# Designing a minibinder for a Bacillota nucleotidyltransferase domain protein

The target is a polymerase beta nucleotidyltransferase domain-containing protein from Bacillota.

Target sequence: MQPELNINAVVEYLKEQTDLAAAYLFGSFARSRARRNSDVDIAILFSQPDGDKFARFERRLDLEIALEKVVRRPVQVVDLETASPVLQRQVRKYGILLLEKDHRRRVEFDVRSRRHYFDMQRVYRLRNEAILKTLGD

Starting binder: GVSKEEIRSLFDKVGEKLKARQEREGDKELKENLEAIRKAFDAAAEKDSREGMRKALLALLVLFQEYYPDDNSPSAKAARAVMKRLKQ

In silico complex, binder last:
């Protein structure tokens, strides 16, 4: 039996926040693979692309603490802008868009993230080929 | 600089996050460490010591990284950035 997640309550809380451009559910709940002990994984895109790192860390904790009370399980909130290209790809591929307050910012971020991921993939492919060559393949 | 008000605000929120984990998991060692760090923070705050409060927050962030240790995780990267800012 899959655990329940009150998505509507999550969305209602996120809607009240004035500093978010977008938010996604990702991880096991987004892929319908959640178990009783699964964390809830939320990716956010702040309205402003730049911000004070101290304030941004504190803000993410505020969201986590509040959402944990809403869903009664551990919540991780990640800043999608600064996440690794691999994590950004996972959110793009498997994530569920919960909220979009700034369509232009989200689309512009998505384009940059896709480009960066492809650039990274080319570099990794070249490096892997070199490693396999040195291993005597 | 980071103000005393900013230090207190972050300390309370990191503490709340770790306390929720401690209560959920029943982690006695985490409970003892949180209590000790809170005591140090409260003592520094009573003396109006920004430096004491800053040191207590740094200790709390070190503890936070022990429970979220993946160096590449967004939480660990964010905590390291904050710790760097606090040392300035």
């Amino acid at each position: 039996m899959q655990p329940e997640l009150n998505i509507n309550a999550v969305v209602e809380y996120l809607k009240e926040q004035t500093d978010l451009a977008a938010a996604y559910l990702f991880g096991s709940f987004a892929r319908s693979r959640a178990r009783r002990n699964s964390d809830v994984d939320i990716a956010i895109l702040f309205s402003q692309p730049d911000g004070d790192k101290f304030a941004r860390f504190e803000r993410r904790l505020d969201l986590e603490i509040a959402l944990e009370k809403v869903v009664r399980r551990p919540v991780q909130v990640v800043d999608l802008e600064t996440a690794s290209p691999v994590l950004q790809r996972q959110v793009r591929k498997y994530g569920i868009l919960l909220l979009e307050k700034d369509h232009r910012r989200r689309v512009e971020f998505d384009v940059r993230s896709r480009r960066h991921y492809f650039d990274m993939q080319r570099v990794y492919r070249l490096r892997n080929e070199a490693i396999l060559k040195t291993l005597g393949d | 600089g980071v103000s005393k008000e900013e230090i207190r605000s972050l300390f309370d929120k990191v503490g709340e996050k770790l306390k929720a984990r401690q209560e959920r998991e029943g982690d006695k060692e985490l409970k003892e460490n949180l209590e000790a760090i809170r005591k140090a923070f409260d003592a520094a705050a009573e003396k109006d010591s920004r430096e004491g409060m800053r040191k207590a927050l740094l200790a709390l962030l070190v503890l936070f990284q022990e429970y979220y240790p993946d160096d590449n995780s967004p939480s660990a990267k964010a905590a390291r950035a904050v710790m760097k800012r606090l040392k300035q």

All structures and binding outcomes here are computed predictions, and none has been tested by experiment.

## Helix 1 and positions outside the interface

Design 1. How does the starting binder respond to p.Ala20Leu/p.Glu46Lys?

Prediction: It ranks higher and becomes the reference, the design that later mutations are added to and compared with. On binder helix 1, Ala20 only grazes target Glu68, whereas leucine lies against both target Ile65 and Glu68. Binder Phe64 also gains contact with target Leu61 and binder Ser73 hydrogen-bonds to target Gln76, while binder Leu57 leaves target Phe54. Position 46 makes no lasting contact, so leucine's longer nonpolar reach is the likelier cause, though it is not tested alone.

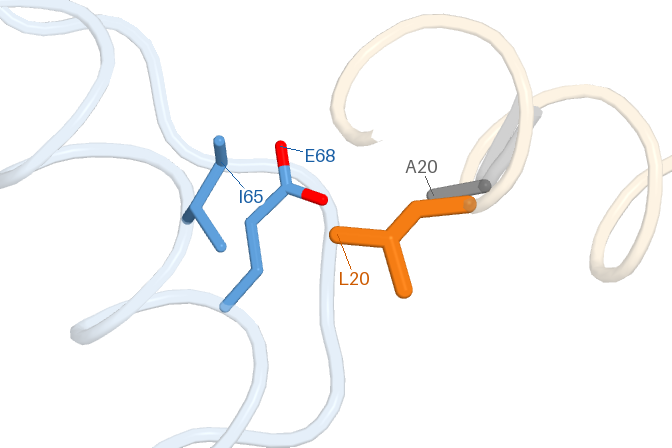
Binder p.Ala20Leu, with the old side chain gray, the new one orange, and target Ile65 and Glu68 blue. Each close-up shows one of several predicted models, with close polar atoms joined by dashes; only those that persist from model to model count as bonds in the text.

Design 2. What does p.Ala59Ser do in binder helix 3?

Prediction: The mutation is predicted to improve binding and is carried forward. Neither side chain engages the target. Elsewhere, binder Pro74 picks up target Leu87 and binder Arg85 loses contact with target Phe54, an exchange that does not clearly explain the gain.

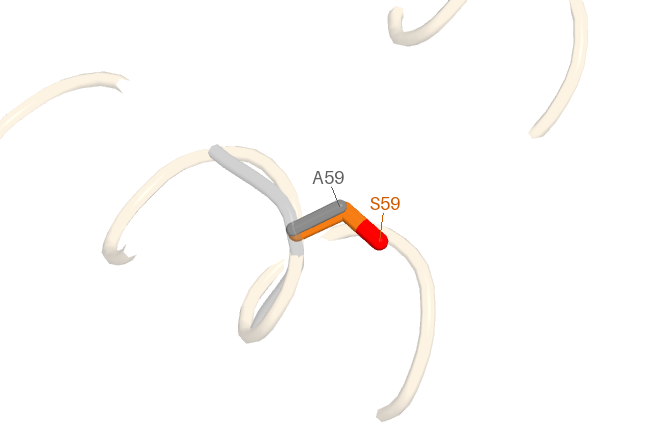
Binder p.Ala59Ser, with no target residue near enough to draw.

## The contact faces of helices 1, 3 and 4

Design 3. Where does p.Ser9Tyr/p.Pro74Val rank?

Prediction: Far lower than the reference. Binder Ser9 in helix 1 normally hydrogen-bonds to target Glu58, and binder Pro74 in helix 4 rests against target Val78 and Leu87. The variant cannot be placed reliably on the target. Tyrosine may crowd a small polar site, or valine may reshape the start of helix 4.

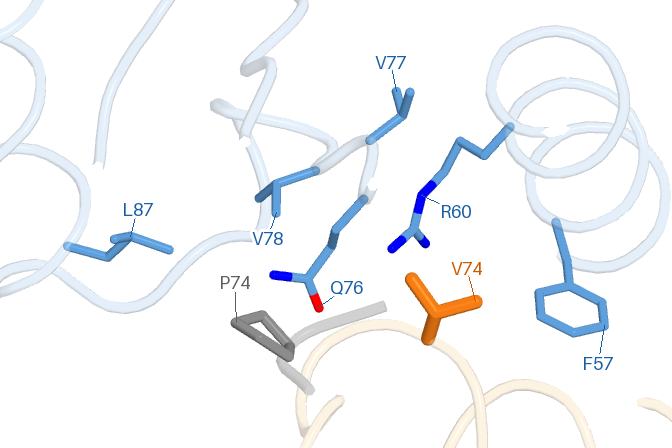
Binder p.Pro74Val laid onto the reference pose, near target Gln76, Val78 and Leu87.

Design 4. What follows from p.Lys17Met/p.Arg24Tyr/p.Pro74Glu/p.Arg85Pro?

Prediction: These mutations are predicted to impair binding severely, and the modelled placement is uncertain. They remove the charges behind salt bridges from binder Lys17 to target Glu64 and Glu68, binder Arg24 to target Glu68, and binder Arg85 to target Asp52. Binder Glu74 would also put a charge beside nonpolar target Val78, and proline at 85 could disrupt helix 4. Any of these may contribute.

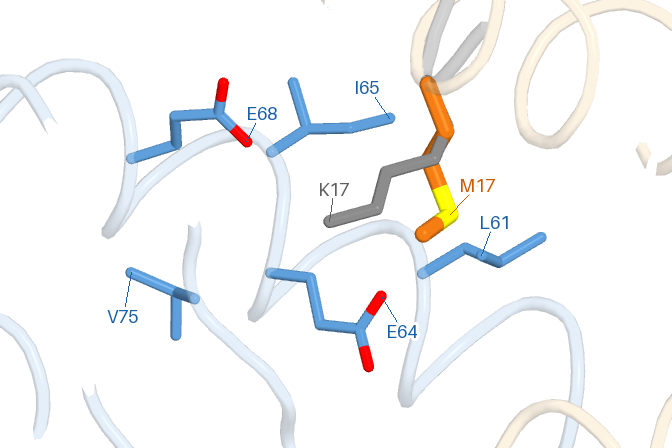
Binder p.Lys17Met laid onto the reference pose, with target Leu61, Glu64, Ile65, Glu68 and Val75.

Design 5. How does p.Ser9Thr/p.Val14Ala/p.Ser73Asp/p.Leu86Ala fare?

Prediction: It ranks much lower. Binder Asp73 forms a salt bridge with target Arg60 in place of serine's hydrogen bond to target Gln76, and binder Thr9 touches target Glu58 without the former hydrogen bond. The alanines at 14 and 86 nearly lose target Leu61 and let go of target Phe54, respectively. The binder shifts, and its Phe64 and Val82 leave target Phe57. A new charge pair seems unable to offset so much lost packing.

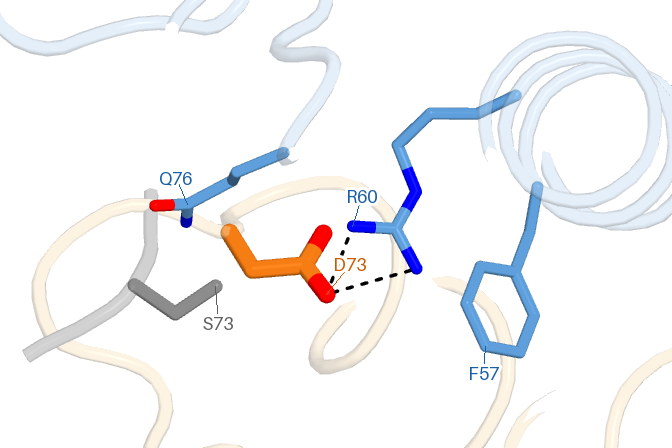
Binder p.Ser73Asp near target Phe57, Arg60 and Gln76, with the old binder laid onto the new pose.

Design 6. What is the effect of p.Val2Tyr/p.Phe64Gly?

Prediction: The pair is predicted to impair binding greatly. Binder Tyr2 keeps valine's contact with target Phe54, but glycine at 64 removes the ring that covers target Phe57 and Leu61. Binder Val14 and Lys17 also lose target Leu61, and the hydrogen bond to target Gln76 disappears. The missing ring probably leaves a gap in the hydrophobic core, although the two mutations are not separated.

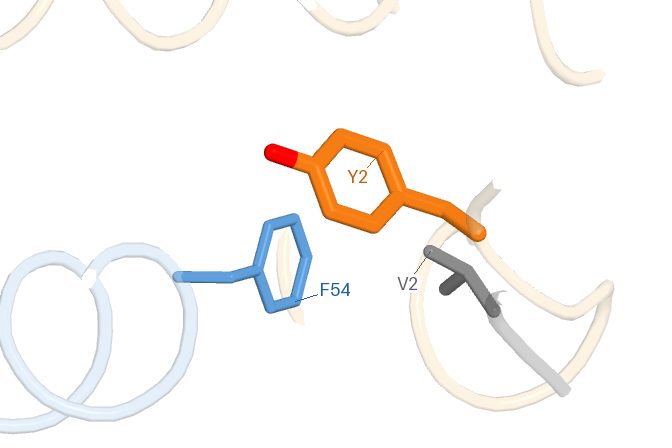
Binder p.Val2Tyr beside target Phe54.

Design 7. How does p.Lys13Arg/p.Leu57Asp compare?

Prediction: This design ranks far lower, with no dependable binding orientation. In the reference, binder Lys13 lies along target Glu58 and Leu61 and pairs with target Asp62. Binder Leu57 touches target Phe54, a contact that varies between models. Arginine keeps the positive charge, so aspartate beside an aromatic ring is the stronger suspect, but arginine's shape could matter too.

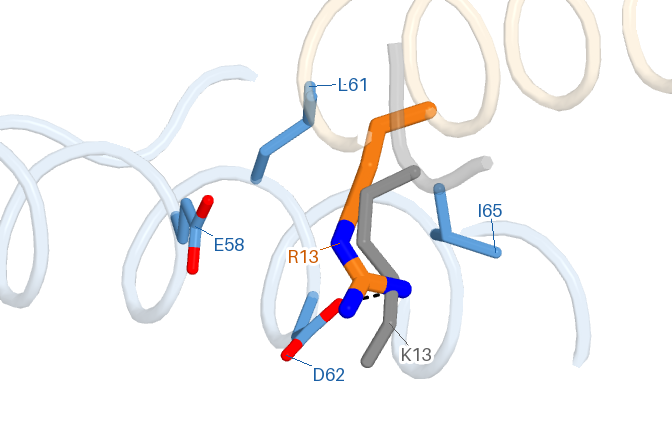
Binder p.Lys13Arg with target Glu58, Leu61, Asp62 and Ile65.

## Helix 2 and the end of helix 3

Design 8. What does p.Lys47Ala do?

Prediction: The ranking is essentially unchanged, and the reference stays. This fits a position on binder helix 2 where neither residue has a stable target contact.

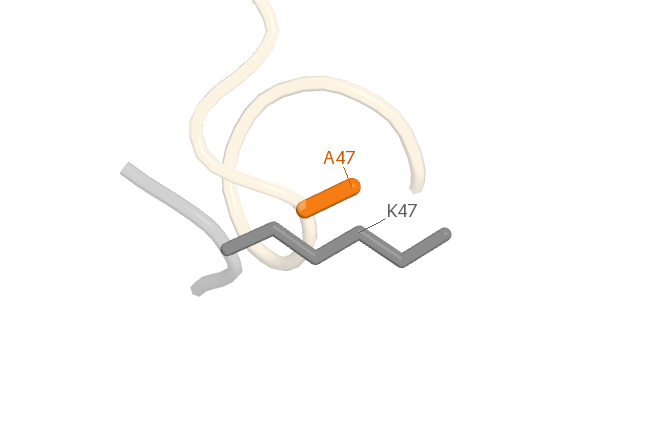
Binder p.Lys47Ala, with no target residue in drawing range.

Design 9. And p.Lys47Ala/p.Gln65Asn/p.Glu66Gln?

Prediction: The combination ranks higher and becomes the reference. None of these positions holds the target before or after, and binder Pro74 loses target Leu87, so contacts do not explain the result. Since p.Lys47Ala alone is neutral, the helix 3 mutations probably contribute, separately or in combination.

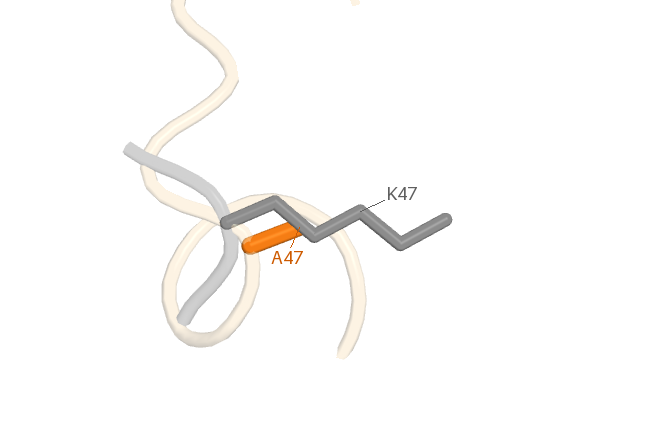
Binder p.Lys47Ala in the triple mutant, with no target residue close by.

Design 10. What happens with p.Asp71Pro?

Prediction: The mutation is predicted to impair binding and is set aside. Position 71, in the loop between binder helices 3 and 4, makes no persistent target contact with either residue. Proline may restrict the loop in this sequence, but the contacts offer no explanation.

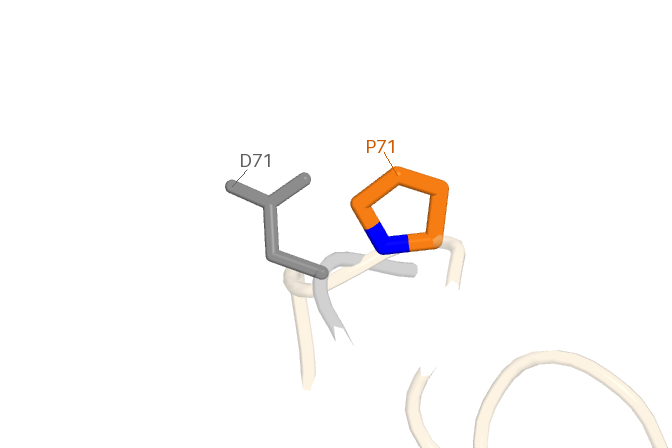
Binder p.Asp71Pro, with no target residue near enough to show.

## The charged contacts and their supporting framework

Design 11. Where does p.Ser9Asp/p.Lys17Val/p.Leu61Ile/p.Pro74Arg rank?

Prediction: Much lower. Binder positions 9, 17 and 74 all disengage, giving up the hydrogen bond to target Glu58, the salt bridges to target Glu64 and Glu68, and the packing against target Val78. Binder Ile61 still meets target Phe57, but the pose shifts and binder Phe64 and Ala79 lose that ring. Aspartate may be repelled by target Glu58, and valine has neither lysine's reach nor its charge.

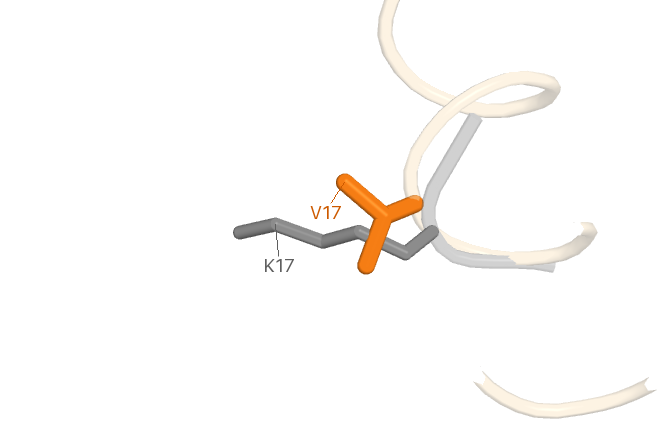
Binder p.Lys17Val, with the old binder laid onto the new pose and no target residue in range.

Design 12. How does p.Glu29Lys/p.Pro69Gly/p.Asp71Pro/p.Ala76Ser fare?

Prediction: Together they are predicted to improve binding, and all four enter the reference. None of these positions has a stable target contact before or after, so the cause is unclear. The set includes p.Asp71Pro, which ranks lower alone. Perhaps glycine at 69 gives the loop freedom to accept that proline, but no design isolates the pair.

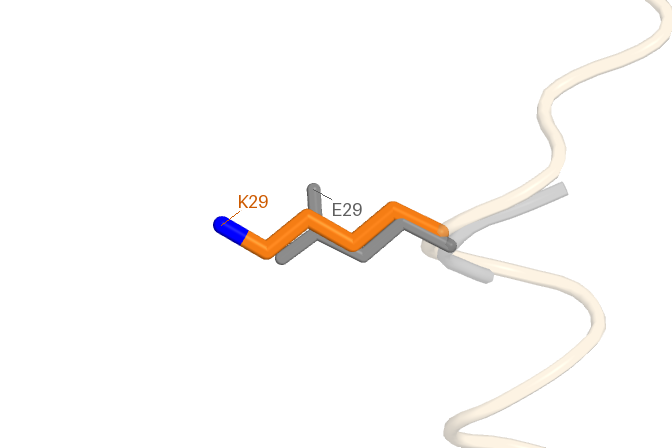
Binder p.Glu29Lys, with no target residue close enough to draw.

Design 13. What comes of p.Lys13Trp/p.Ala78Phe/p.Ala79Met/p.Arg85Tyr?

Prediction: The design ranks far lower and yields no trustworthy pose. Binder Ala78 and Ala79 already sit against target Phe57, so larger side chains may not fit. The other mutations remove the charges that pair binder Lys13 with target Glu58 and Asp62, and binder Arg85 with target Asp52.

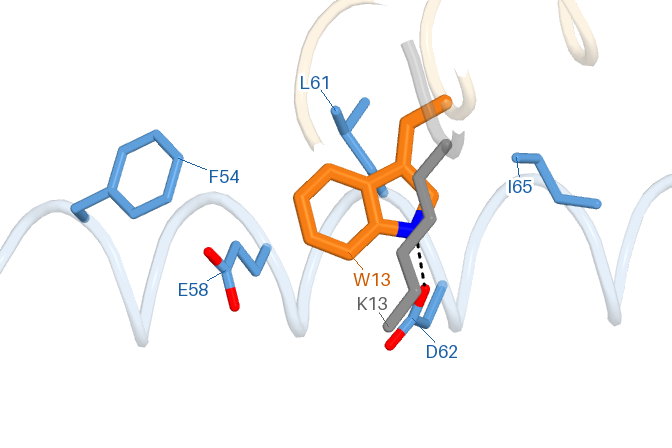
Binder p.Lys13Trp with target Phe54, Glu58, Leu61, Asp62 and Ile65.

Design 14. How does p.Val14Ile/p.Arg24Glu/p.Lys29Phe compare?

Prediction: It is predicted to impair binding sharply, leaving the binder's placement unresolved. In the reference, binder Val14 meets target Leu61, binder Arg24 leans on target Pro74, and binder Lys29 lies outside the interface. Isoleucine might crowd the core, while glutamate at 24 might be repelled by nearby target Glu68.

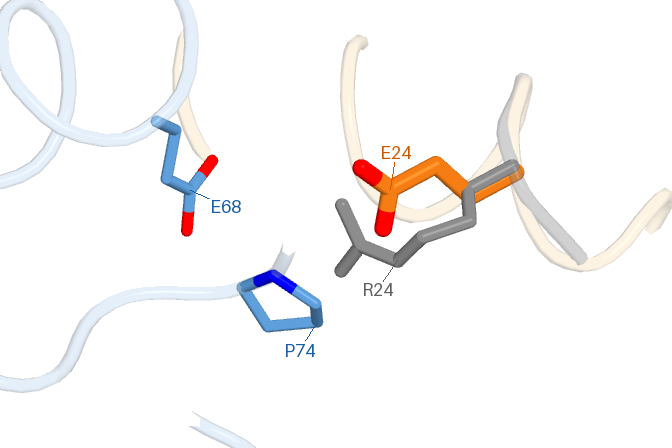
Binder p.Arg24Glu laid onto the reference pose, beside target Glu68 and Pro74.

Design 15. What does p.Asp12Glu/p.Asn33Gln do?

Prediction: It ranks about level with the reference and is not adopted. Each mutation lengthens a side chain that does not engage the target, while preserving its chemistry. Binder Arg85 loses its packing against target Phe54 at no evident cost.

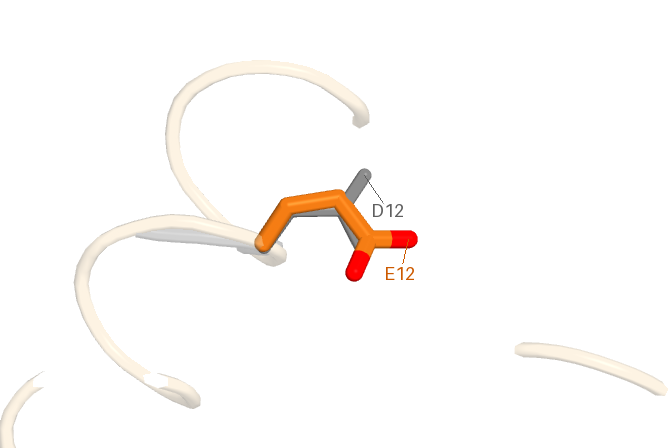
Binder p.Asp12Glu, with no target residue nearby.

Design 16. What is the effect of p.Lys13Val/p.Leu20Phe/p.Ser73Leu?

Prediction: The variant ranks far lower, and its contacts cannot be modelled reliably. Valine cannot form the salt bridges of binder Lys13, and phenylalanine may fit less well than leucine against target Ile65 and Glu68. Binder Ser73 has no stable contact in this reference, though leucine could disturb its loop.

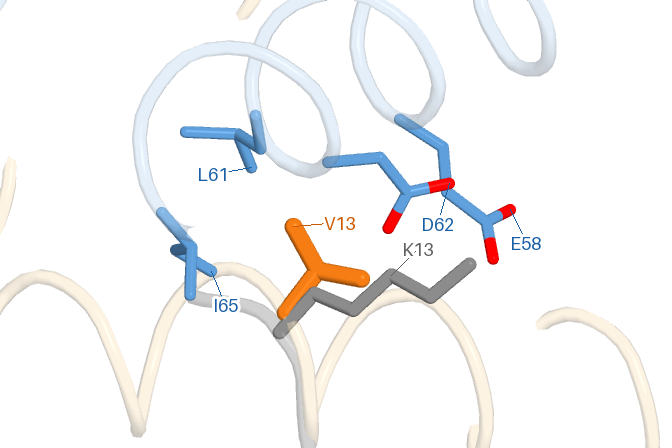
Binder p.Lys13Val laid onto the reference pose, with target Glu58, Leu61, Asp62 and Ile65.

## The whole interface

Design 12 is the best overall, ranking far higher than the start with a confidently predicted interface. It combines the mutations of designs 1, 2, 9 and 12, of which only p.Ala20Leu contacts the target directly.

Final binder: GVSKEEIRSLFDKVGEKLKLRQEREGDKKLKENLEAIRKAFDAAAKADSREGMRKALLSLLVLFNQYYGDPNSPSSKAARAVMKRLKQ

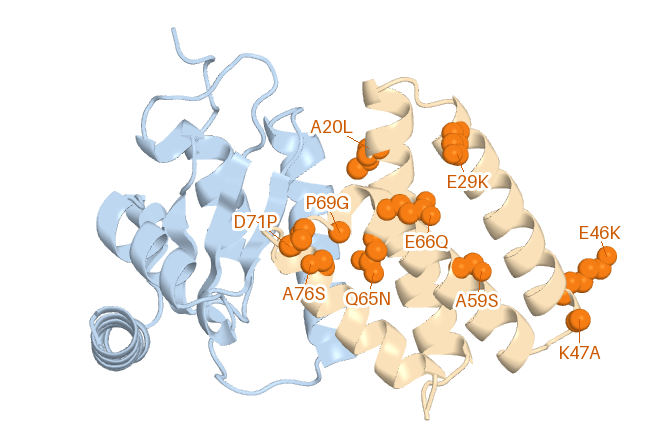
The final complex, with the target pale blue, the binder pale orange and side chains that differ from the start as orange spheres.

The predictions favor a close-fitting nonpolar cover over target Phe54, Phe57 and Leu61. Binder Val2, Leu10, Val14, Leu61, Phe64, Val82 and Leu86 supply it, along with small alanines at 78 and 79. Binder Leu20 extends the cover to target Ile65, and binder Pro74 to target Val78.

Around this core, they favor long, positive side chains facing the target's acids: binder Lys13 for target Glu58 and Asp62, binder Lys17 for target Glu64 and Glu68, and binder Arg85 for target Asp52. Binder Lys17 also hydrogen-bonds to the backbone of target Val75, the small binder Ser9 does so to target Glu58, and binder Glu16 pairs with target Lys69.

The predictions disfavor removing those positive charges, placing acids near the target's acids or aromatic rings, and hollowing out or overfilling the core, although these lessons come from combined mutations. They favor keeping the contact face while exploring the end of helix 3 and the following loop, where a mutation's effect may depend on its neighbors.